Client: A loop phenylalanine, side by side with an isoleucine, marks this site on a lipocalin-like domain-containing protein from Xenorhabdus.

The target sequence is: MADWDLKHMHMTFINNTDFSFTLGNFGINMKEGTVDPYPPDSIGSHETVTINARSTSLVMGLEGTITYYAQGNNGRMDIYIDMPIFGGNTFTVTFYELSDLTYTAENTTGKLKSNPIVTIKHK

The starting minibinder, 63 residues long, is: DDDDDYVEIPVEVKKKDGTYEDVEIVFSKIILKETKEQVRNMLKQGKDYDDDVIDQVLEKLYQ

The two are predicted to dock like this:
């Protein structure tokens, strides 16, 4: 089974904020699939990074949460992804104790490949 | 381009309220390189498929 025949989500994150983020110690919580390669340990202020996730078999979807914590406070963002075996994709970022932040996401669709472009920004 | 390499398998999935929903399950076309029994074993290990859905998938993939 070739890796390119699996479901893939290739995410580009543009951190257009004054916060730097650090991957949580248990920040990768995949219900199905894996994040590979290992995601960046940090997303610096005004840095652009990629996070790549894939399914692990031809018959499985891709679903999970990746959690980054804001440096300097207790705020965090949970990045939820879902490329299901049926139905549409879901991509959301939820902020906790970061009430000034929001995001946009483009290019989240795709049955086998999804290439979200995500901008984290101040409201 | 990257969505060209899939097959969609229509199945009926029983919902929690006992009614049925028609859905299409998406697989990479490369699944057709596997035998019927190899795919059955993969689907059983996936935990998202009950036996009725597995039978429907296999019937339509290997007509």
């Amino acid at each position: 089974m070739a890796d390119w025949d699996l479901k893939h989500m290739h995410m580009t994150f543009i951190n257009n904020t004054d916060f730097s983020f650090t991957l949580g110690n248990f920040g990768i919580n995949m219900k199905e699939g894996t994040v590979d390669p290992y995601p960046p340990d940090s997303i610096g202020s005004h840095e652009t990074v990629t996070i790549n996730a894939r399914s692990t078999s031809l018959v499985m979807g891709l679903e999970g949460t990746i959690t980054y914590y804001a440096q300097g406070n207790n705020g965090r963002m949970d990045i939820y992804i879902d490329m299901p075996i049926f139905g549409g994709n879901t991509f959301t970022v939820t902020f906790y104790e970061l009430s000034d932040l929001t995001y946009t996401a483009e290019n989240t669709t795709g049955k086998l490949k999804s290439n979200p472009i995500v901008t984290i920004k101040h409201k | 381009d990257d969505d060209d390499d899939y097959v969609e398998i229509p199945v009926e999935v029983k919902k929690k309220d006992g009614t049925y929903e028609d859905v299409e399950i998406v697989f990479s076309k490369i699944i057709l390189k596997e035998t019927k029994e190899q795919v059955r074993n993969m689907l059983k290990q996936g935990k998202d498929y009950d036996d009725d859905v597995i039978d429907q998938v296999l019937e339509k993939l290997y007509q």

How do they fit together?

Consultant: The structures are modelled, so every binding effect is a prediction, not a measurement. The binder's second strand lies along that target pair, Ile85 and Phe86. Its N-terminus and first strand meet target Lys111, Leu112 and Lys113, while its helices and a later loop rest against target Leu58 and Val59.

Client: What does the binder substitution Met42Glu do to affinity?

Consultant: It reduces predicted affinity. Met42, in the second helix, lies against target Leu58 and Val59, and with glutamate the binder has no reliable placement. A charge probably suits those greasy side chains poorly. The starting design remains the incumbent, our best so far.

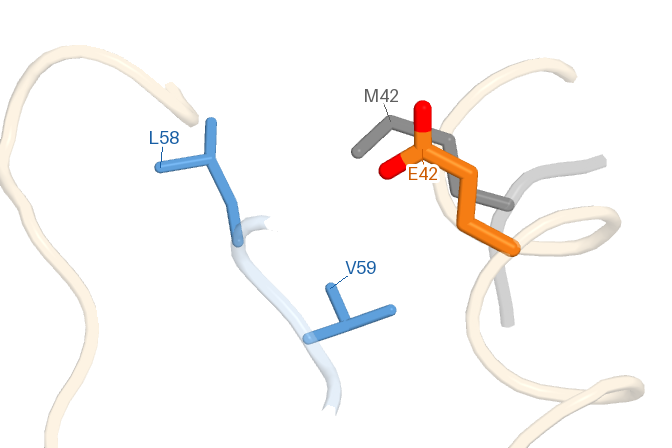
Met42Glu beside target Leu58 and Val59, with the old side chain gray, the new one orange and target residues blue. The close-ups each come from a single predicted structure, whose polar contacts are dashed; the text follows the consensus of the predictions, so the two can differ.

Client: Is the Tyr6Ile candidate predicted to strengthen or weaken binding?

Consultant: Neither; predicted binding stays about the same. On the first strand, tyrosine touches target Lys111 and Leu112, whereas isoleucine reaches only Leu112. Binder Ile25 also loses contact with target Ile85. Those losses appear tolerable, but without a gain Tyr6 stays.

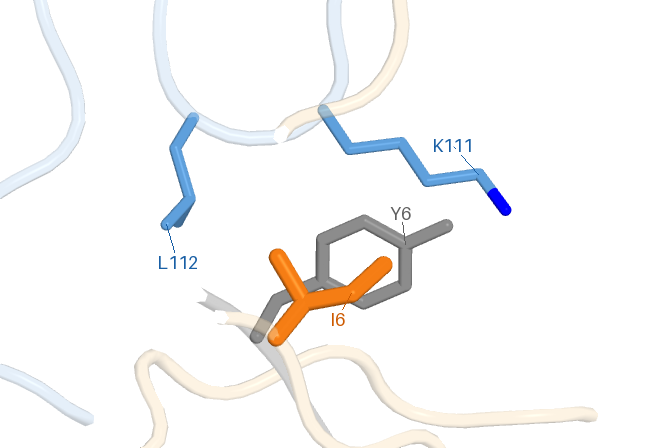
Tyr6Ile with target Lys111 and Leu112.

Client: What is the net effect of making Ile25Tyr in the incumbent?

Consultant: A net gain in predicted binding, so it is carried forward. Both residues sit on the second strand against target Ile85 and Phe86, but an aromatic ring may cover that hydrophobic pair better. Neighbouring changes could contribute too: binder Phe27 now meets target Ile85, Ser28 meets target Leu112 and Lys47 meets target Glu32, although binder Tyr49 leaves Ile85.

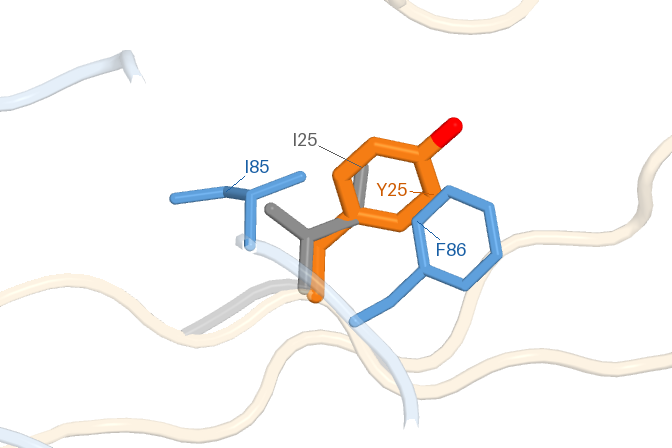
Ile25Tyr with target Ile85 and Phe86.

Client: Would Asp5Asn in the binder disrupt binding?

Consultant: No, modelled binding looks undisturbed. This residue in the N-terminal loop only grazes target Leu112 in either form, so its charge seems to matter little. The incumbent stands.

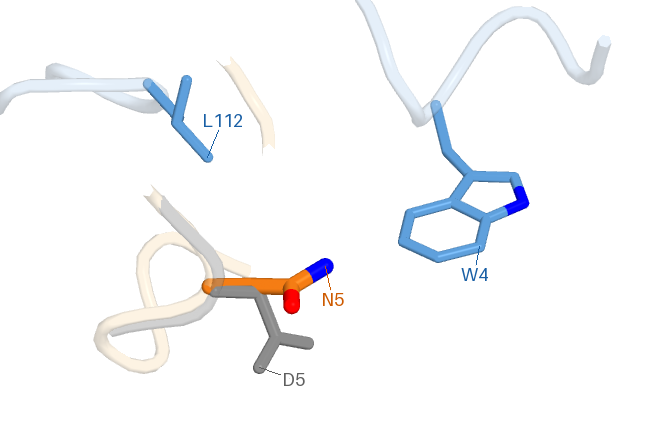
Asp5Asn with target Trp4 and Leu112.

Client: Does Ile30Arg leave binding intact?

Consultant: Yes, essentially untouched in the prediction. Ile30, in the first helix, contacts the target's Asp5 and Leu58. Arginine keeps both, reaches target Trp4 and forms a salt bridge with that aspartate. The cost of stripping water from the charges may cancel the benefit of pairing them. Ile30 stays.

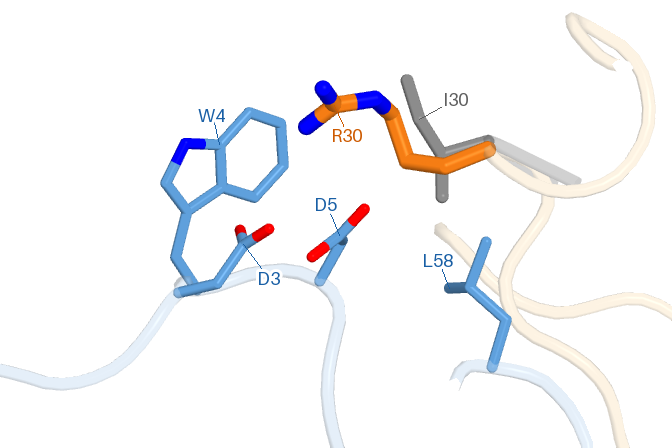
Ile30Arg with target Asp3, Trp4, Asp5 and Leu58.

Client: In what direction, if any, would Glu24Pro move binding?

Consultant: Predicted binding stays put. Glu24, on the second strand, merely brushes target Ile85, Phe86 and Gly87, and proline brushes just Ile85 and Phe86. Binder Phe27 and Asp48 lose their contact with Ile85. Proline often upsets a strand, yet it seems tolerated here. It is not adopted.

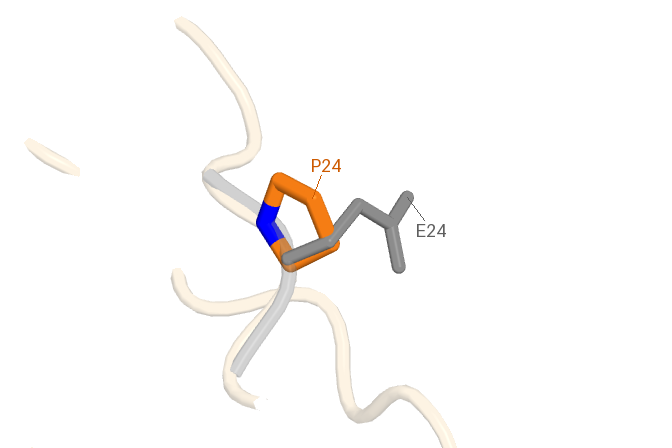
Glu24Pro, with no target residue near enough to be drawn.

Client: What does Asp5Leu in the binder do to affinity?

Consultant: It leaves computed affinity about where it was. Leucine could in principle nestle against target Leu112, but from this loop it only skims it, as aspartate does. The incumbent is unchanged.

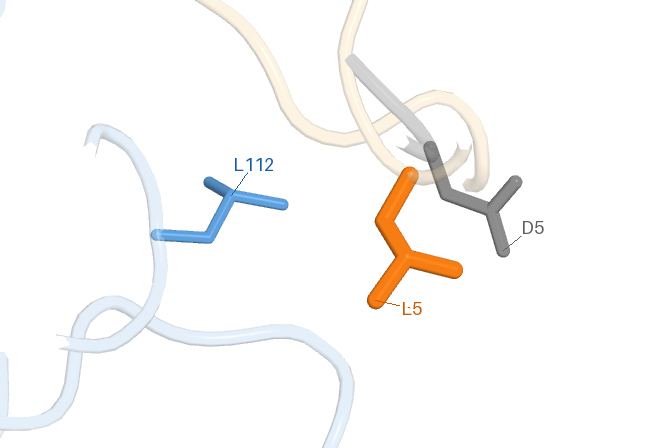
Asp5Leu with target Leu112.

Client: Is the Tyr49Gln candidate expected to strengthen or weaken binding?

Consultant: It is predicted to weaken it greatly. From its loop, Tyr49 hydrogen-bonds to the backbone of target Val59 and presses against that residue. With glutamine, no dependable bound arrangement emerges. Glutamine can form hydrogen bonds, but presumably lacks the reach and broad ring surface needed here. Tyr49 stays.

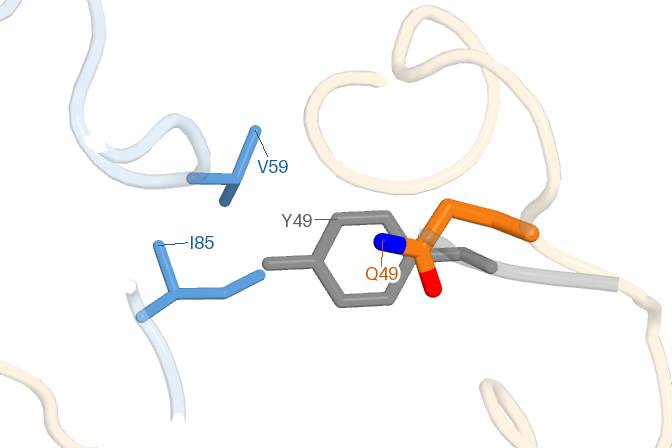
Tyr49Gln with target Val59 and Ile85.

Client: What is the net effect of Glu34Phe?

Consultant: A net gain in modelled binding, making this candidate the incumbent. Glu34 is a loop residue with no consistent partner on the target, while phenylalanine settles against target Leu58. Binder Ile30 gives up its own contact with that leucine, so the ring may simply be the better hydrophobic cover.

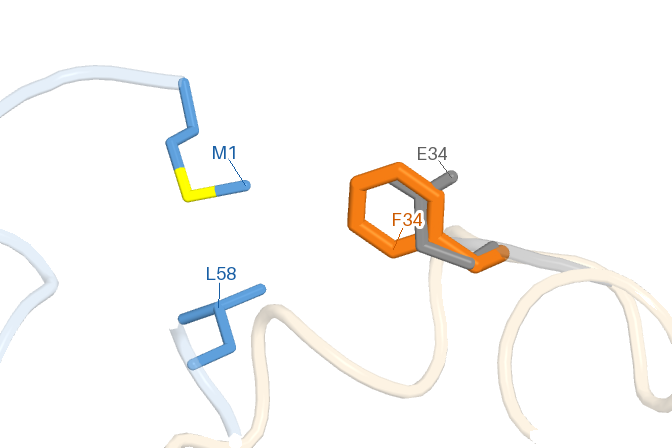
Glu34Phe with target Met1 and Leu58.

Client: Would Asp2Glu disrupt binding?

Consultant: No, predicted binding is much the same. In the incumbent, this N-terminal loop residue has no stable hold on the target. The longer glutamate reaches target Lys113, and binder Lys47 gains a salt bridge with target Glu32. These additions bring no evident benefit, and Asp2 stays.

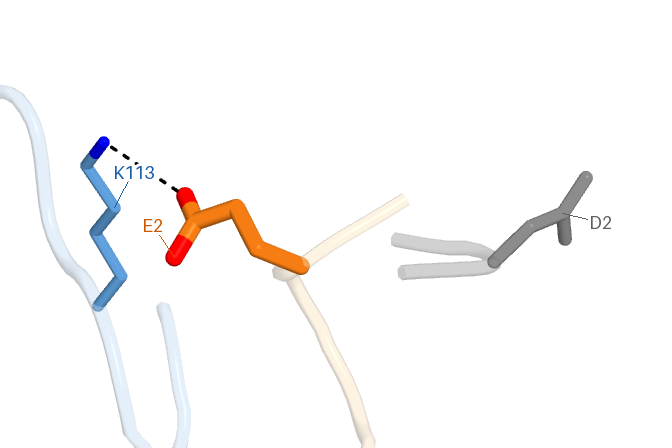
Asp2Glu with target Lys113, the old binder laid onto the new pose.

Client: Does Ile30Tyr leave binding intact?

Consultant: Yes, computed binding is essentially unchanged. Ile30 now touches only target Asp5, and tyrosine restores contact with target Leu58 as well. As with arginine, extra contact from this helix position seems to buy little, so isoleucine remains.

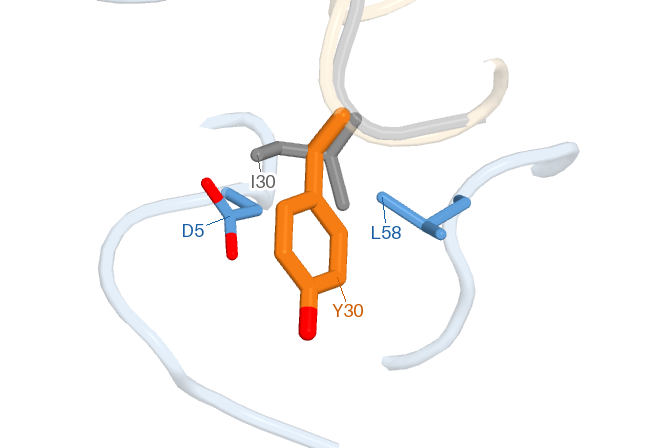
Ile30Tyr with target Asp5 and Leu58.

Client: Which way, if any, would Val26Met move binding?

Consultant: Downward, in the prediction. This second-strand residue keeps its backbone hydrogen bond to target Ile85 and its contact with target Lys111, and methionine adds target Phe86. However, binder Glu8 loses its salt bridge to Lys111, and binder Asp48 comes away from Ile85. Compact, strand-favoring valine may fit without disturbing its neighbours, and it is retained.

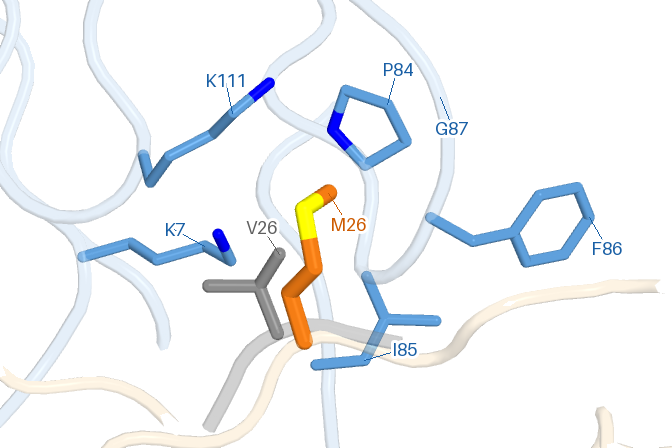
Val26Met with target Lys7, Pro84, Ile85, Phe86, Gly87 and Lys111.

Client: What does Tyr49Trp do to affinity?

Consultant: It lowers predicted affinity. Tryptophan leans on target Ile85, giving up both the hydrogen bond and the packing at target Val59. Binder Asp48 leaves Ile85 and the like-charged target Glu32, while binder Lys47 forms a salt bridge with Glu32. The friendlier charge arrangement apparently cannot make up for the losses, and the incumbent holds.

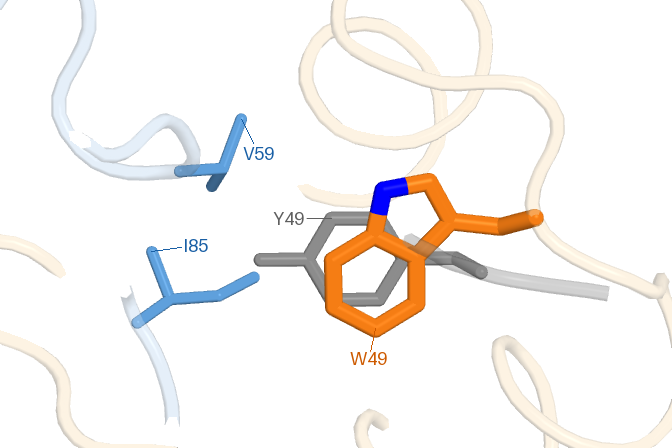
Tyr49Trp with target Val59 and Ile85.

Client: Is the Glu8Arg candidate predicted to strengthen or weaken binding?

Consultant: It is predicted to weaken it severely. Glu8, on the first strand, forms the salt bridge with target Lys111, and with arginine the binder cannot be placed with confidence. The likely cause is that an attraction becomes a repulsion between positive charges. Glu8 stays.

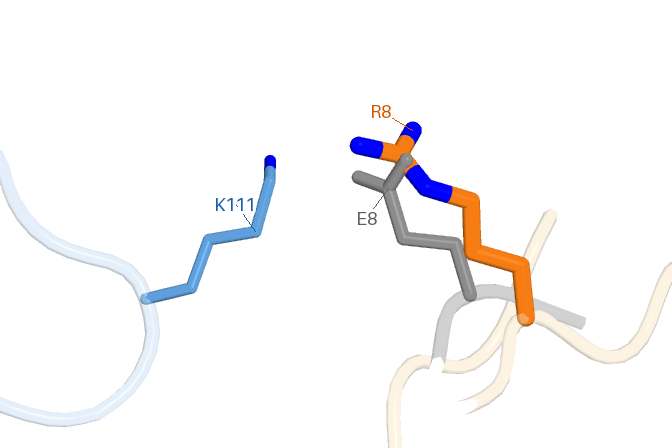
Glu8Arg with target Lys111.

Client: What is the net effect of Asp48Val?

Consultant: A net loss in computed binding. This loop aspartate sits near target Glu32, a like charge, but also rests on target Ile85. Valine removes the charge, yet scarcely reaches Glu32 and no longer meets Ile85. The lost contact, or a changed loop shape, may outweigh any relief from repulsion. Asp48 is kept.

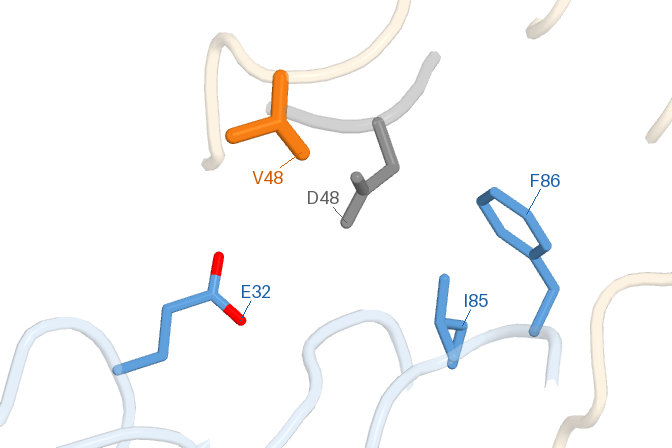
Asp48Val with target Glu32, Ile85 and Phe86.

Client: Would Val23Arg disrupt binding?

Consultant: No, it greatly enhances predicted binding, and this candidate becomes the incumbent. Valine and arginine both lie against target Phe86 from the second strand, so the contacts alone do not explain the gain. One possibility is that arginine's flat, positive end interacts favorably with the aromatic ring, a cation–pi interaction.

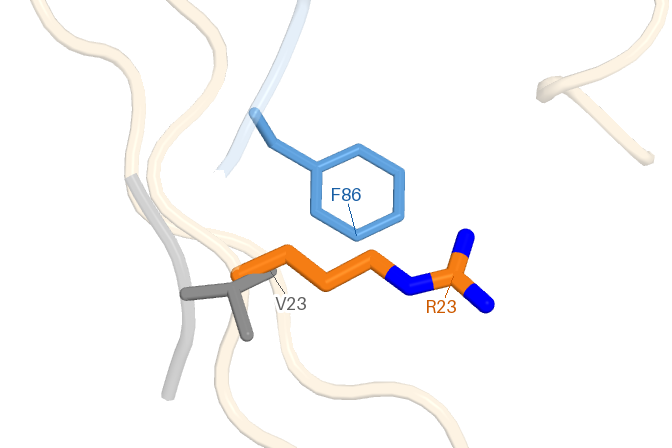
Val23Arg with target Phe86.

Client: On this incumbent, does the binder substitution Asp5Asn leave binding intact?

Consultant: Yes, it is again expected to be essentially untouched. Either loop residue makes only glancing contact with target Leu112, which probably leaves little to gain or lose. Aspartate stays.

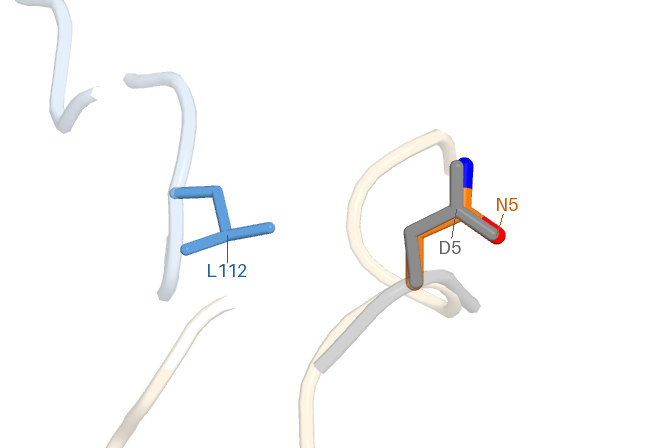
Asp5Asn with target Leu112.

Client: In what direction, if any, would Tyr49Phe move binding?

Consultant: Predicted binding moves downward. Phenylalanine lacks only tyrosine's hydroxyl, yet it loses both the hydrogen bond and the packing at target Val59, touching target Ile85 instead. Together with glutamine and tryptophan, this suggests that the position needs a ring and a precisely placed hydroxyl. Tyr49 remains.

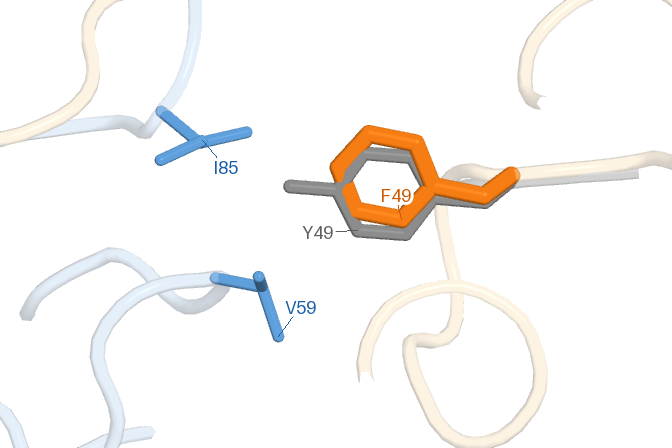
Tyr49Phe with target Val59 and Ile85.

Client: Which design is best overall?

Consultant: The one carrying Ile25Tyr, Glu34Phe and Val23Arg. It is predicted to bind far better than the start, and its interface is modelled with confidence.

Its sequence is: DDDDDYVEIPVEVKKKDGTYEDREYVFSKIILKFTKEQVRNMLKQGKDYDDDVIDQVLEKLYQ

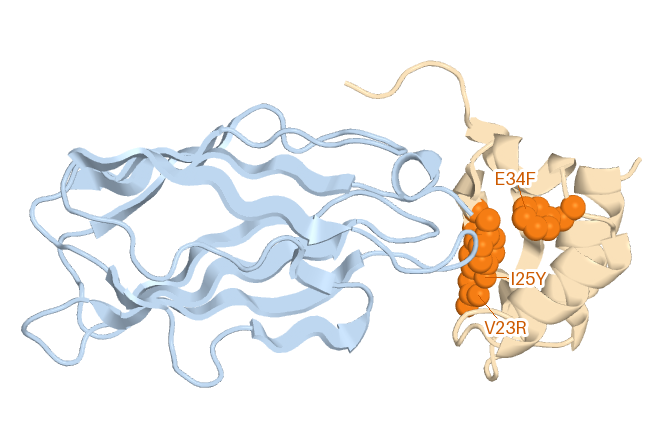
The final complex, with the target pale blue, the binder pale orange and the side chains that differ from the start as orange spheres.

Client: So what does this target want from a binder?

Consultant: The predictions favor covering its hydrophobic loops while preserving particular polar anchors. At target Ile85 and Phe86, that means a binder strand with arginine at 23, tyrosine at 25 and compact valine at 26, whose backbone bonds to Ile85. At target Leu58 and Val59, they favor phenylalanine at binder position 34, nonpolar methionine at 42 and tyrosine at 49, with Phe27 and Leu43 also making contact. Opposite target Lys111, they favor an acidic side chain at binder position 8.

They argue against reversing that charge, putting glutamate at 42, lengthening Val26 to methionine, trading Asp48 for valine or replacing Tyr49, even with phenylalanine or tryptophan. The substitutions tried at binder positions 2, 5, 6, 24 and 30 make little predicted difference, even where they add a salt bridge, so a new contact alone is a poor reason to expect tighter binding.